# Swapping residues in a minibinder against an anti-sigma factor

The target is an anti-sigma factor from Actinomycetes.

Target sequence: MLATAAAAFAVGWLVRPTPPPPPLESVAVQVSDPDISATADVVPHTWGVEVKLSGSGFTAGEVYRVAVLEEDGDAAPAGAFLGTGPAELDCNLNSPVLRTDAEGFVVVDASGAVVLSSEF

Starting binder sequence: QVYNFAYGDIETLEEALAFLAENGKAGPMSEENKQRMLELAERFFEAMGASPKDVRRTKRMFLAVLEDPEATEDDIVNMANFLRSVAAAQ

Co-folded model of the target and the binder:
């Protein structure tokens, strides 16, 4: 009986899992286009912040550019995605801006107009 | 307007991605490989017309991953995806 309990306890120590995934932080999203529906989460990394964007209503085939904003008013590029029209899209945008320095992000369309933003 | 992306140098993108694929294992890189990766990232962003500030931020981002003993293969994939996603904004 005691040997069985000790073995179970030791196995727990020997099978150590990988580090848990970084926590997700939900952030509010303000859209300029009522046809766009989106949610966002951010993930703090040692190298910067990752923006996990999910949504629909981005014009099919249009390139949307993403930037993360810092306190000094600077915008750092986080890449781009193609709209899928009414279909749901999910994308991950990586930024060199640390979560602690990030004030939010913007999504701009091909004309440079902000269609979606978030303030953290 | 967030950034003015120019058409990038596709050759430097492919070179940086190939380097990451060959050398991008979890854990810290050798000093030689770190310097090579930083040079490739710098050349790529400069070719795209990135500001000096954006080049410095990108080098800091890459260095943070490359020196982190807890960095994972997902962090390497994220660096590669960052390069691809910035290039696609062209």
């Amino acid at each position: 009986m005691l040997a069985t309990a000790a073995a179970a306890f030791a196995v727990g120590w020997l099978v150590r899992p990988t580090p848990p995934p970084p926590p997700l932080e939900s952030v509010a999203v303000q859209v300029s286009d009522p046809d766009i529906s989106a949610t966002a989460d951010v993930v703090p990394h040692t190298w910067g912040v990752e923006v996990k964007l999910s949504g629909s209503g981005f014009t099919a085939g249009e390139v949307y550019r993403v930037a993360v904003l810092e306190e000094d008013g600077d915008a750092a590029p986080a890449g781009a995605f193609l709209g899928t029209g009414p279909a749901e899209l999910d994308c991950n945008l990586n930024s060199p801006v640390l979560r602690t320095d990030a004030e939010g992000f913007v999504v701009v369309d091909a004309s440079g107009a902000v269609v979606l933003s978030s303030e953290f | 307007q967030v950034y003015n992306f120019a058409y990038g140098d596709i050759e430097t993108l492919e070179e940086a991605l190939a380097f990451l694929a060959e050398n991008g294992k979890a854990g810290p890189m050798s000093e030689e490989n770190k310097q090579r990766m930083l040079e490739l990232a710098e050349r790529f962003f400069e070719a795209m017309g990135a500001s000096p500030k954006d080049v410095r931020r990108t080098k800091r981002m890459f260095l943070a991953v490359l020196e982190d003993p807890e960095a994972t293969e997902d962090d390497i994939v994220n660096m590669a995806n960052f390069l691809r996603s910035v290039a696609a904004a062209q």

All structures and binding outcomes here are computed, and none is measured.

1. Problem: Would ordering R57→G give me a better binder than the starting design, our first reference? Solution: No, a far worse one is predicted. On binder helix 4, R57 forms salt bridges with target E70 and D74 and rests against target A76 and P96. Glycine supplies neither charge nor reach and tends to loosen helices, which may be why the variant has no reliable placement on the target. R57 stays.

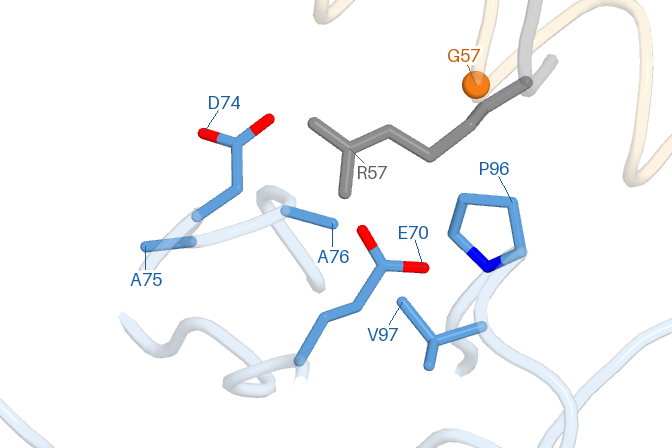
R57→G overlaid on the reference pose, with the old side chain in gray, the new residue in orange, and target residues including E70, D74, A76 and P96 in blue. Only one of the repeated predictions is pictured each time, with dashes for its possible hydrogen bonds; some don't hold up in repeat predictions, and the text doesn't count them.

2. Problem: Might you tell me whether S85→A makes this a weaker binder? Solution: Not weaker; it is predicted to be stronger, in fact. On binder helix 5, alanine lies against target G79 and makes a backbone-to-backbone hydrogen bond with target A80, just as serine does. The unchanged contacts do not explain the gain, though alanine's preference for helices may help. This variant becomes the reference.

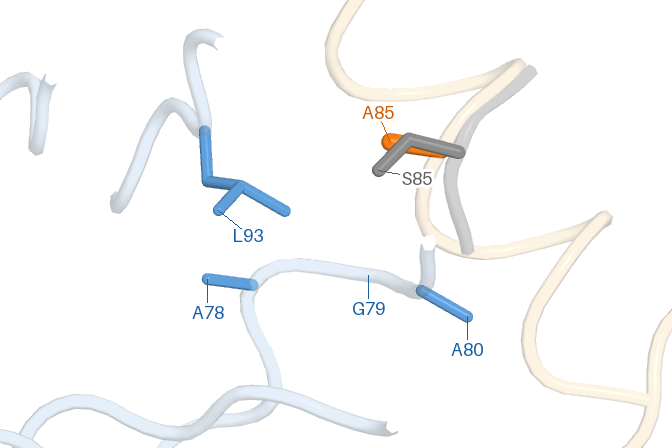
S85→A beside target A78, G79, A80 and L93.

3. Problem: In which direction does R84→Q push binding? Solution: Steeply downward, by prediction. R84, on binder helix 5, has no lasting contact with the target, yet the glutamine variant finds no convincing bound arrangement. The contacts offer no explanation. Perhaps the arginine supports the binder's own fold, or its charge suits this acidic target from a distance. The reference keeps R84.

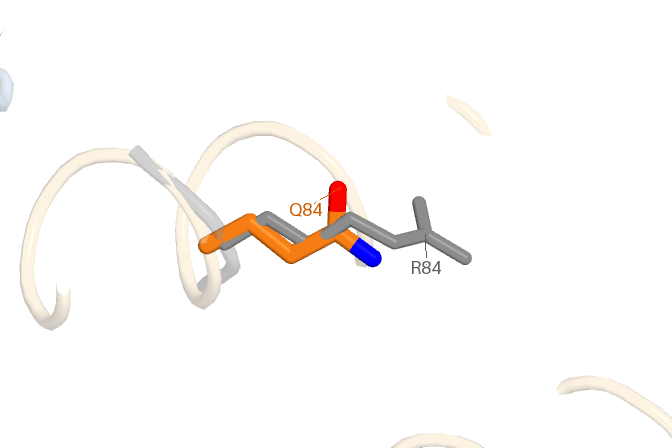
R84→Q overlaid on the reference pose, with no target residue near enough to draw.

4. Problem: After N78→L, does the binder hold the target more or less avidly? Solution: Much less avidly, the prediction suggests. N78, on binder helix 5, sits against target W47 and N94, with a backbone hydrogen bond to the latter. With leucine, the binder's position becomes uncertain. Leucine is similar in size but branched and nonpolar, so this site may need a flat, polar amide. The swap is dropped.

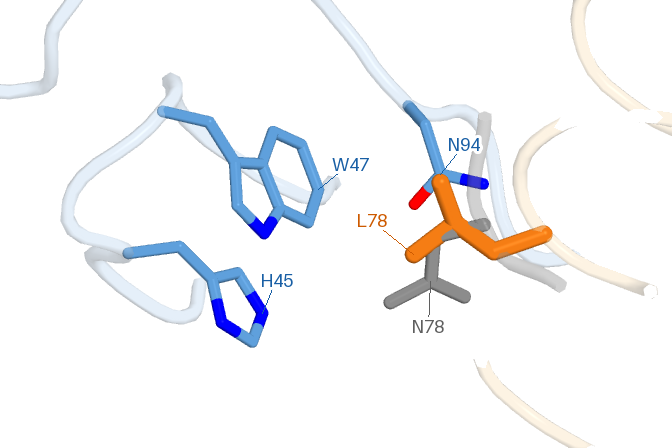
N78→L with target H45, W47 and N94.

5. Problem: How would you characterise the binding outcome of N78→D? Solution: Severely impaired binding is predicted. Aspartate nearly matches the shape with which asparagine meets target W47 and N94, but no dependable complex emerges. It loses a hydrogen bond donor and adds negative charge, possibly unwelcome near target E50. Taken with leucine, this suggests that the site favors a side chain both polar and neutral. N78 remains.

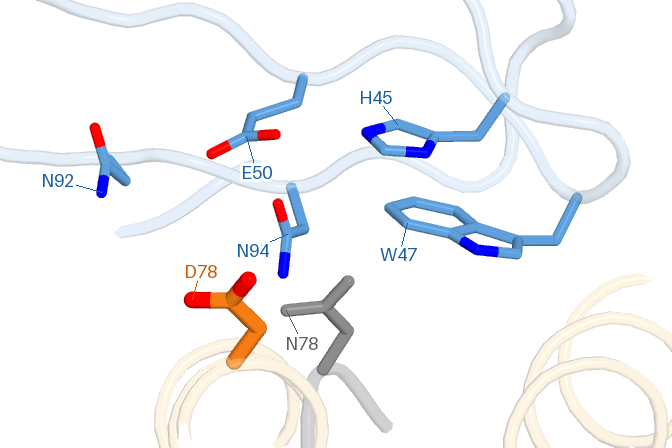
N78→D among target H45, W47, E50, N92 and N94.

6. Problem: Would ordering Q90→Y give me a better binder than I have now? Solution: No, an equivalent one is expected. Q90, in the loop ending the binder, only grazes target R65. Tyrosine makes no persistent contact, and the binder shifts on the target. This terminal side chain probably contributes little in either form, and the reference is unchanged.

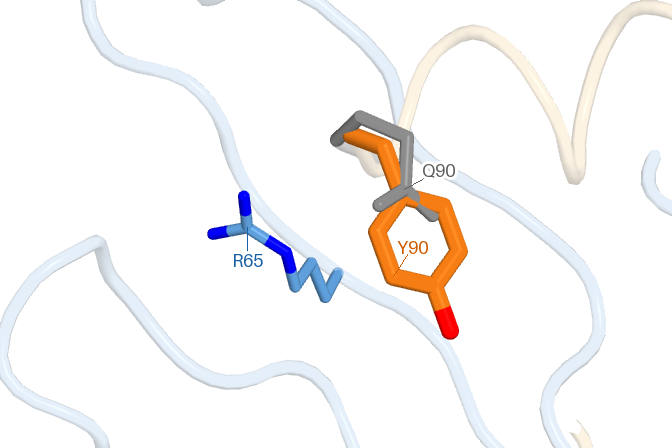
Q90→Y near target R65.

7. Problem: Could you tell me whether A64→E weakens the binder? Solution: Yes, it is predicted to be far weaker. The methyl group of A64, on binder helix 4, nestles against target W47. Glutamate would put a longer, charged group beside that aromatic ring, plausibly crowding it and paying to shed water. The variant has no well-defined docking, so A64 is retained.

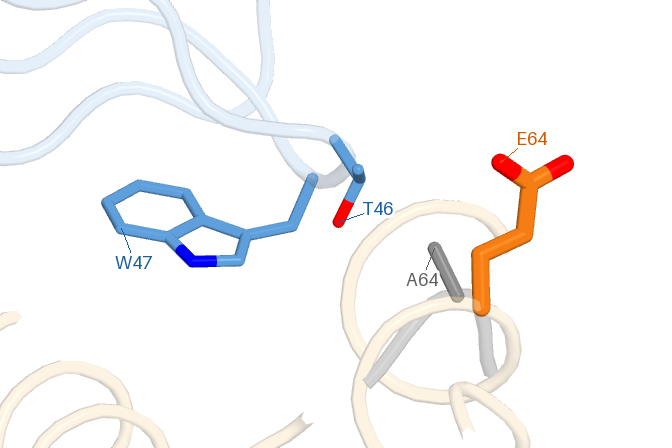
A64→E overlaid on the reference pose, beside target T46 and W47.

8. Problem: In which direction does A88→I push binding? Solution: Upward, as modelled. A88, on binder helix 5, just brushes target V63 and A80, whereas isoleucine settles against target A80, F81 and L82. Elsewhere, binder K53 loses salt bridges with target E70 and D72. Covering the hydrophobic patch appears to outweigh that loss. A88→I joins S85→A in the new reference.

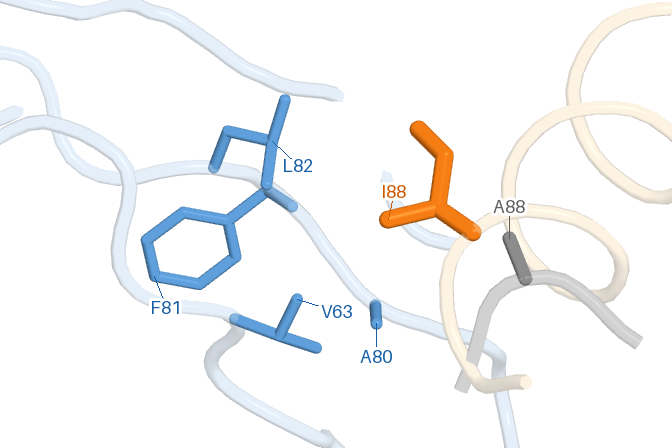
A88→I with target V63, A80, F81 and L82.

9. Problem: After R57→W, does the binder bind more or less avidly? Solution: Far less avidly, according to the prediction. Tryptophan might cover target A76 and P96 as arginine does, but it cannot replace the salt bridges to target E70 and D74, and no credible pose results. Since both glycine and a large ring fare badly, the missing charge is a likelier cause than size. R57 is kept.

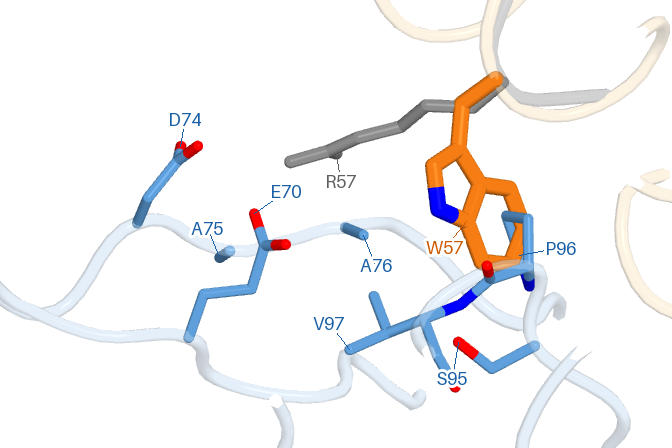
R57→W overlaid on the reference pose, among target residues including E70, D74, A76 and P96.

10. Problem: How would you describe the binding outcome of R60→Y? Solution: Computed binding is greatly impaired. In the reference, R60 on binder helix 4 donates a hydrogen bond to the backbone of target P96. Tyrosine can donate one too, but its stiff, neutral ring may not reproduce arginine's approach or its attraction to an acidic surface. The variant cannot be placed with confidence and is set aside.

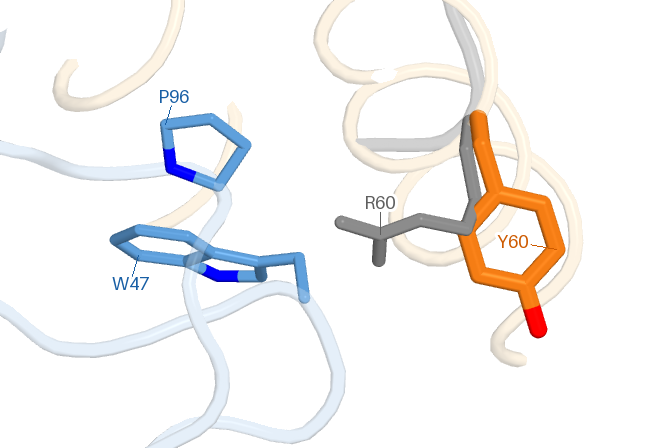
R60→Y overlaid on the reference pose, near target W47 and P96.

11. Problem: Would ordering D75→Y get me a better binder? Solution: No, the prediction is for a much worse one. D75, on binder helix 5, hydrogen bonds to target W47, presumably accepting from the ring NH. Tyrosine replaces a compact, strong acceptor with a bulky ring that probably cannot keep this geometry. No clear binding mode appears, and D75 stays.

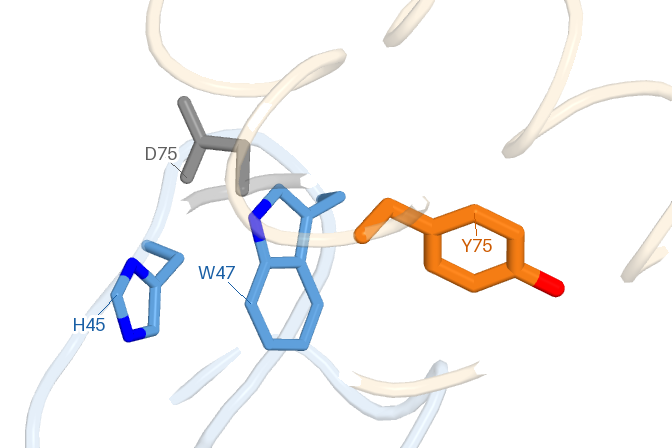
D75→Y overlaid on the reference pose, beside target H45 and W47.

12. Problem: Might you tell me whether A64→E weakens the binder now that it carries I88? Solution: Yes, a far weaker binder is predicted again. Binder A64 still leans on target W47, and glutamate again leaves the complex unresolved. The added packing on helix 5 seemingly cannot make up for extra size and charge at this spot on helix 4. The reference stands.

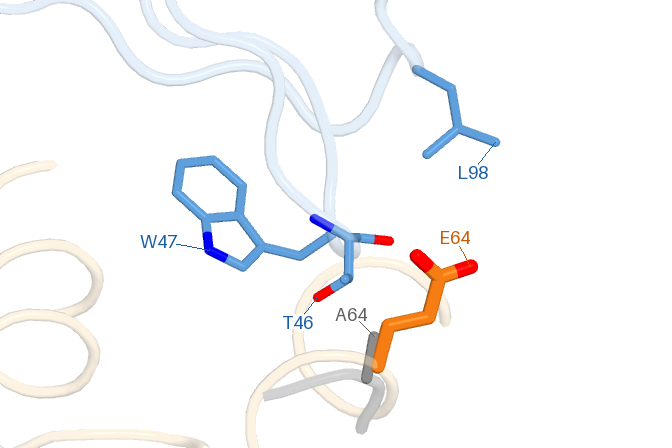
A64→E overlaid on the pose of the I88-containing reference, with target T46 and W47.

13. Problem: In which direction does V65→F push binding? Solution: Nowhere much; predicted binding stays about level. On binder helix 4, either side chain contacts target W47, but with phenylalanine the binder repositions. Binder D68 gains a hydrogen bond to target T46 and packing against target T46 and W47. Meanwhile binder D75 loses its hydrogen bond to target W47, and binder N78 its packing with target W47 and N94. The gains and losses seem to cancel, and V65 is kept.

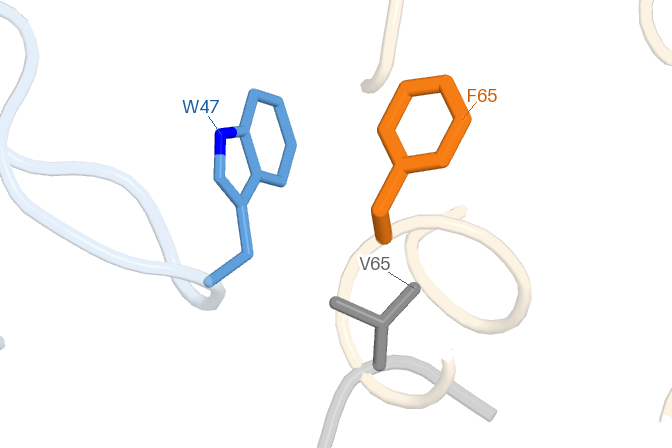
V65→F next to target W47.

14. Problem: After V86→A, is the target bound more or less avidly? Solution: More avidly, the prediction indicates. On binder helix 5, valine and alanine both merely skim target G79, and elsewhere binder M61 loses its contact with target S95. These contacts do not account for the improvement. Alanine suits a helix better than beta-branched valine, so it may steady this stretch. The swap is carried into the reference.

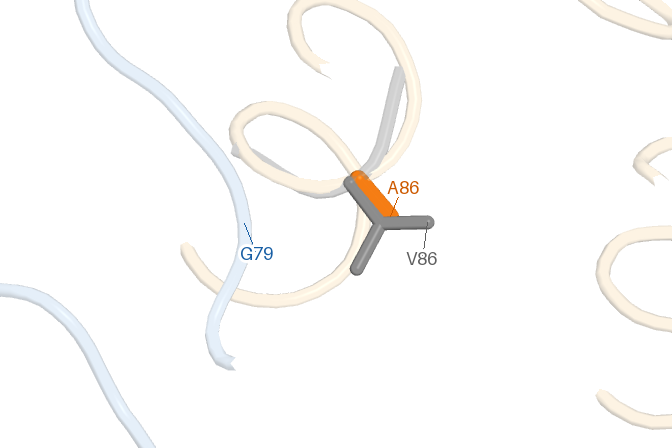
V86→A near target G79.

15. Problem: How would you characterise the binding outcome of R57→Y? Solution: Heavily impaired binding is expected. Binder R57 now forms a salt bridge with target E70 and lies against target P96, while the tyrosine variant has no trustworthy fit. A polar hydroxyl is apparently no substitute for positive charge, which glycine and tryptophan also lack. The reference retains R57.

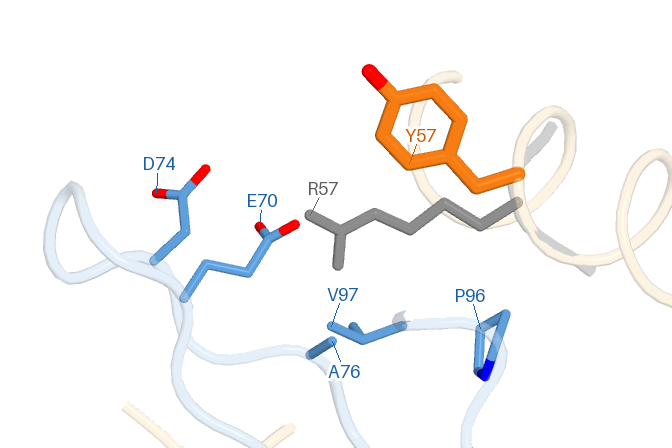
R57→Y overlaid on the reference pose, with target E70, D74, A76, P96 and V97.

16. Problem: Would ordering F82→N improve on the binder I have? Solution: No, it is modelled as far worse. The ring of F82, on binder helix 5, presses against target N94 and P96, and aromatic faces pair well with proline. Small, polar asparagine would probably leave that surface uncovered, and the variant lacks a reliable bound structure. F82 stays.

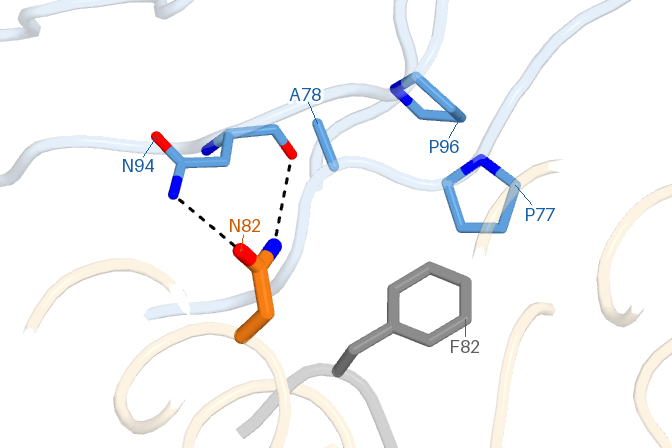
F82→N among target P77, A78, N94 and P96.

The best design combines S85→A, V86→A and A88→I. It has a confidently modelled interface and is predicted to bind far better than the starting design.

Final binder sequence: QVYNFAYGDIETLEEALAFLAENGKAGPMSEENKQRMLELAERFFEAMGASPKDVRRTKRMFLAVLEDPEATEDDIVNMANFLRAAAIAQ

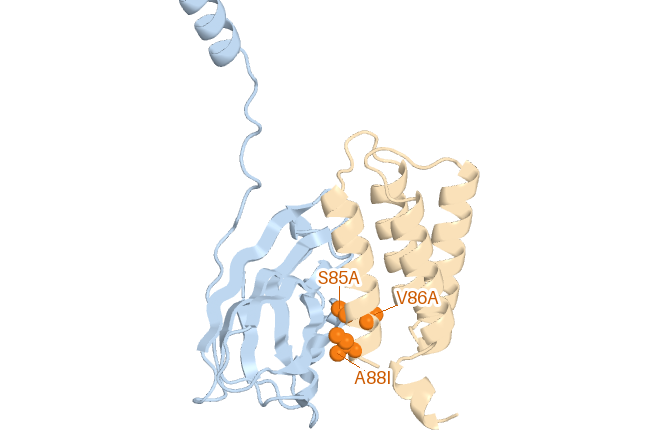
The whole final complex, with the target in pale blue, the binder in pale orange, and the side chains changed by S85→A, V86→A and A88→I as orange spheres.

The predictions favor a binder whose helices 4 and 5 fit closely around target W47, N94 and P96. Nonpolar binder residues M61, A64, V65 and M79 meet the tryptophan, with a small side chain preferred at 64 and a larger one tolerated, without gain, at 65. Alongside them, the binder does best with a compact hydrogen bond acceptor at 75, a neutral amide at 78 and an aromatic ring at 82.

Opposite the target's acidic patch, the predictions favor arginine at binder position 57, paired with target E70. Binder K53 pairs with target D74, though its partners vary. Along helix 5, they favor alanine at 85 and 86, near target G79, and a larger hydrophobic side chain at 88 to cover target A80, F81 and L82. Backbone hydrogen bonds link binder A85 to target A80 and binder A89 to target R65.

The binder swaps to avoid, on these predictions, are those that remove the charge at 57, put glutamate at 64 or tyrosine at 75, make 78 greasy or acidic, or trade the ring at 82 for a small polar group. Binder R60 and R84 are also worth keeping, although neither is among the final design's steady contacts: the only swap tried at each brings a large predicted loss.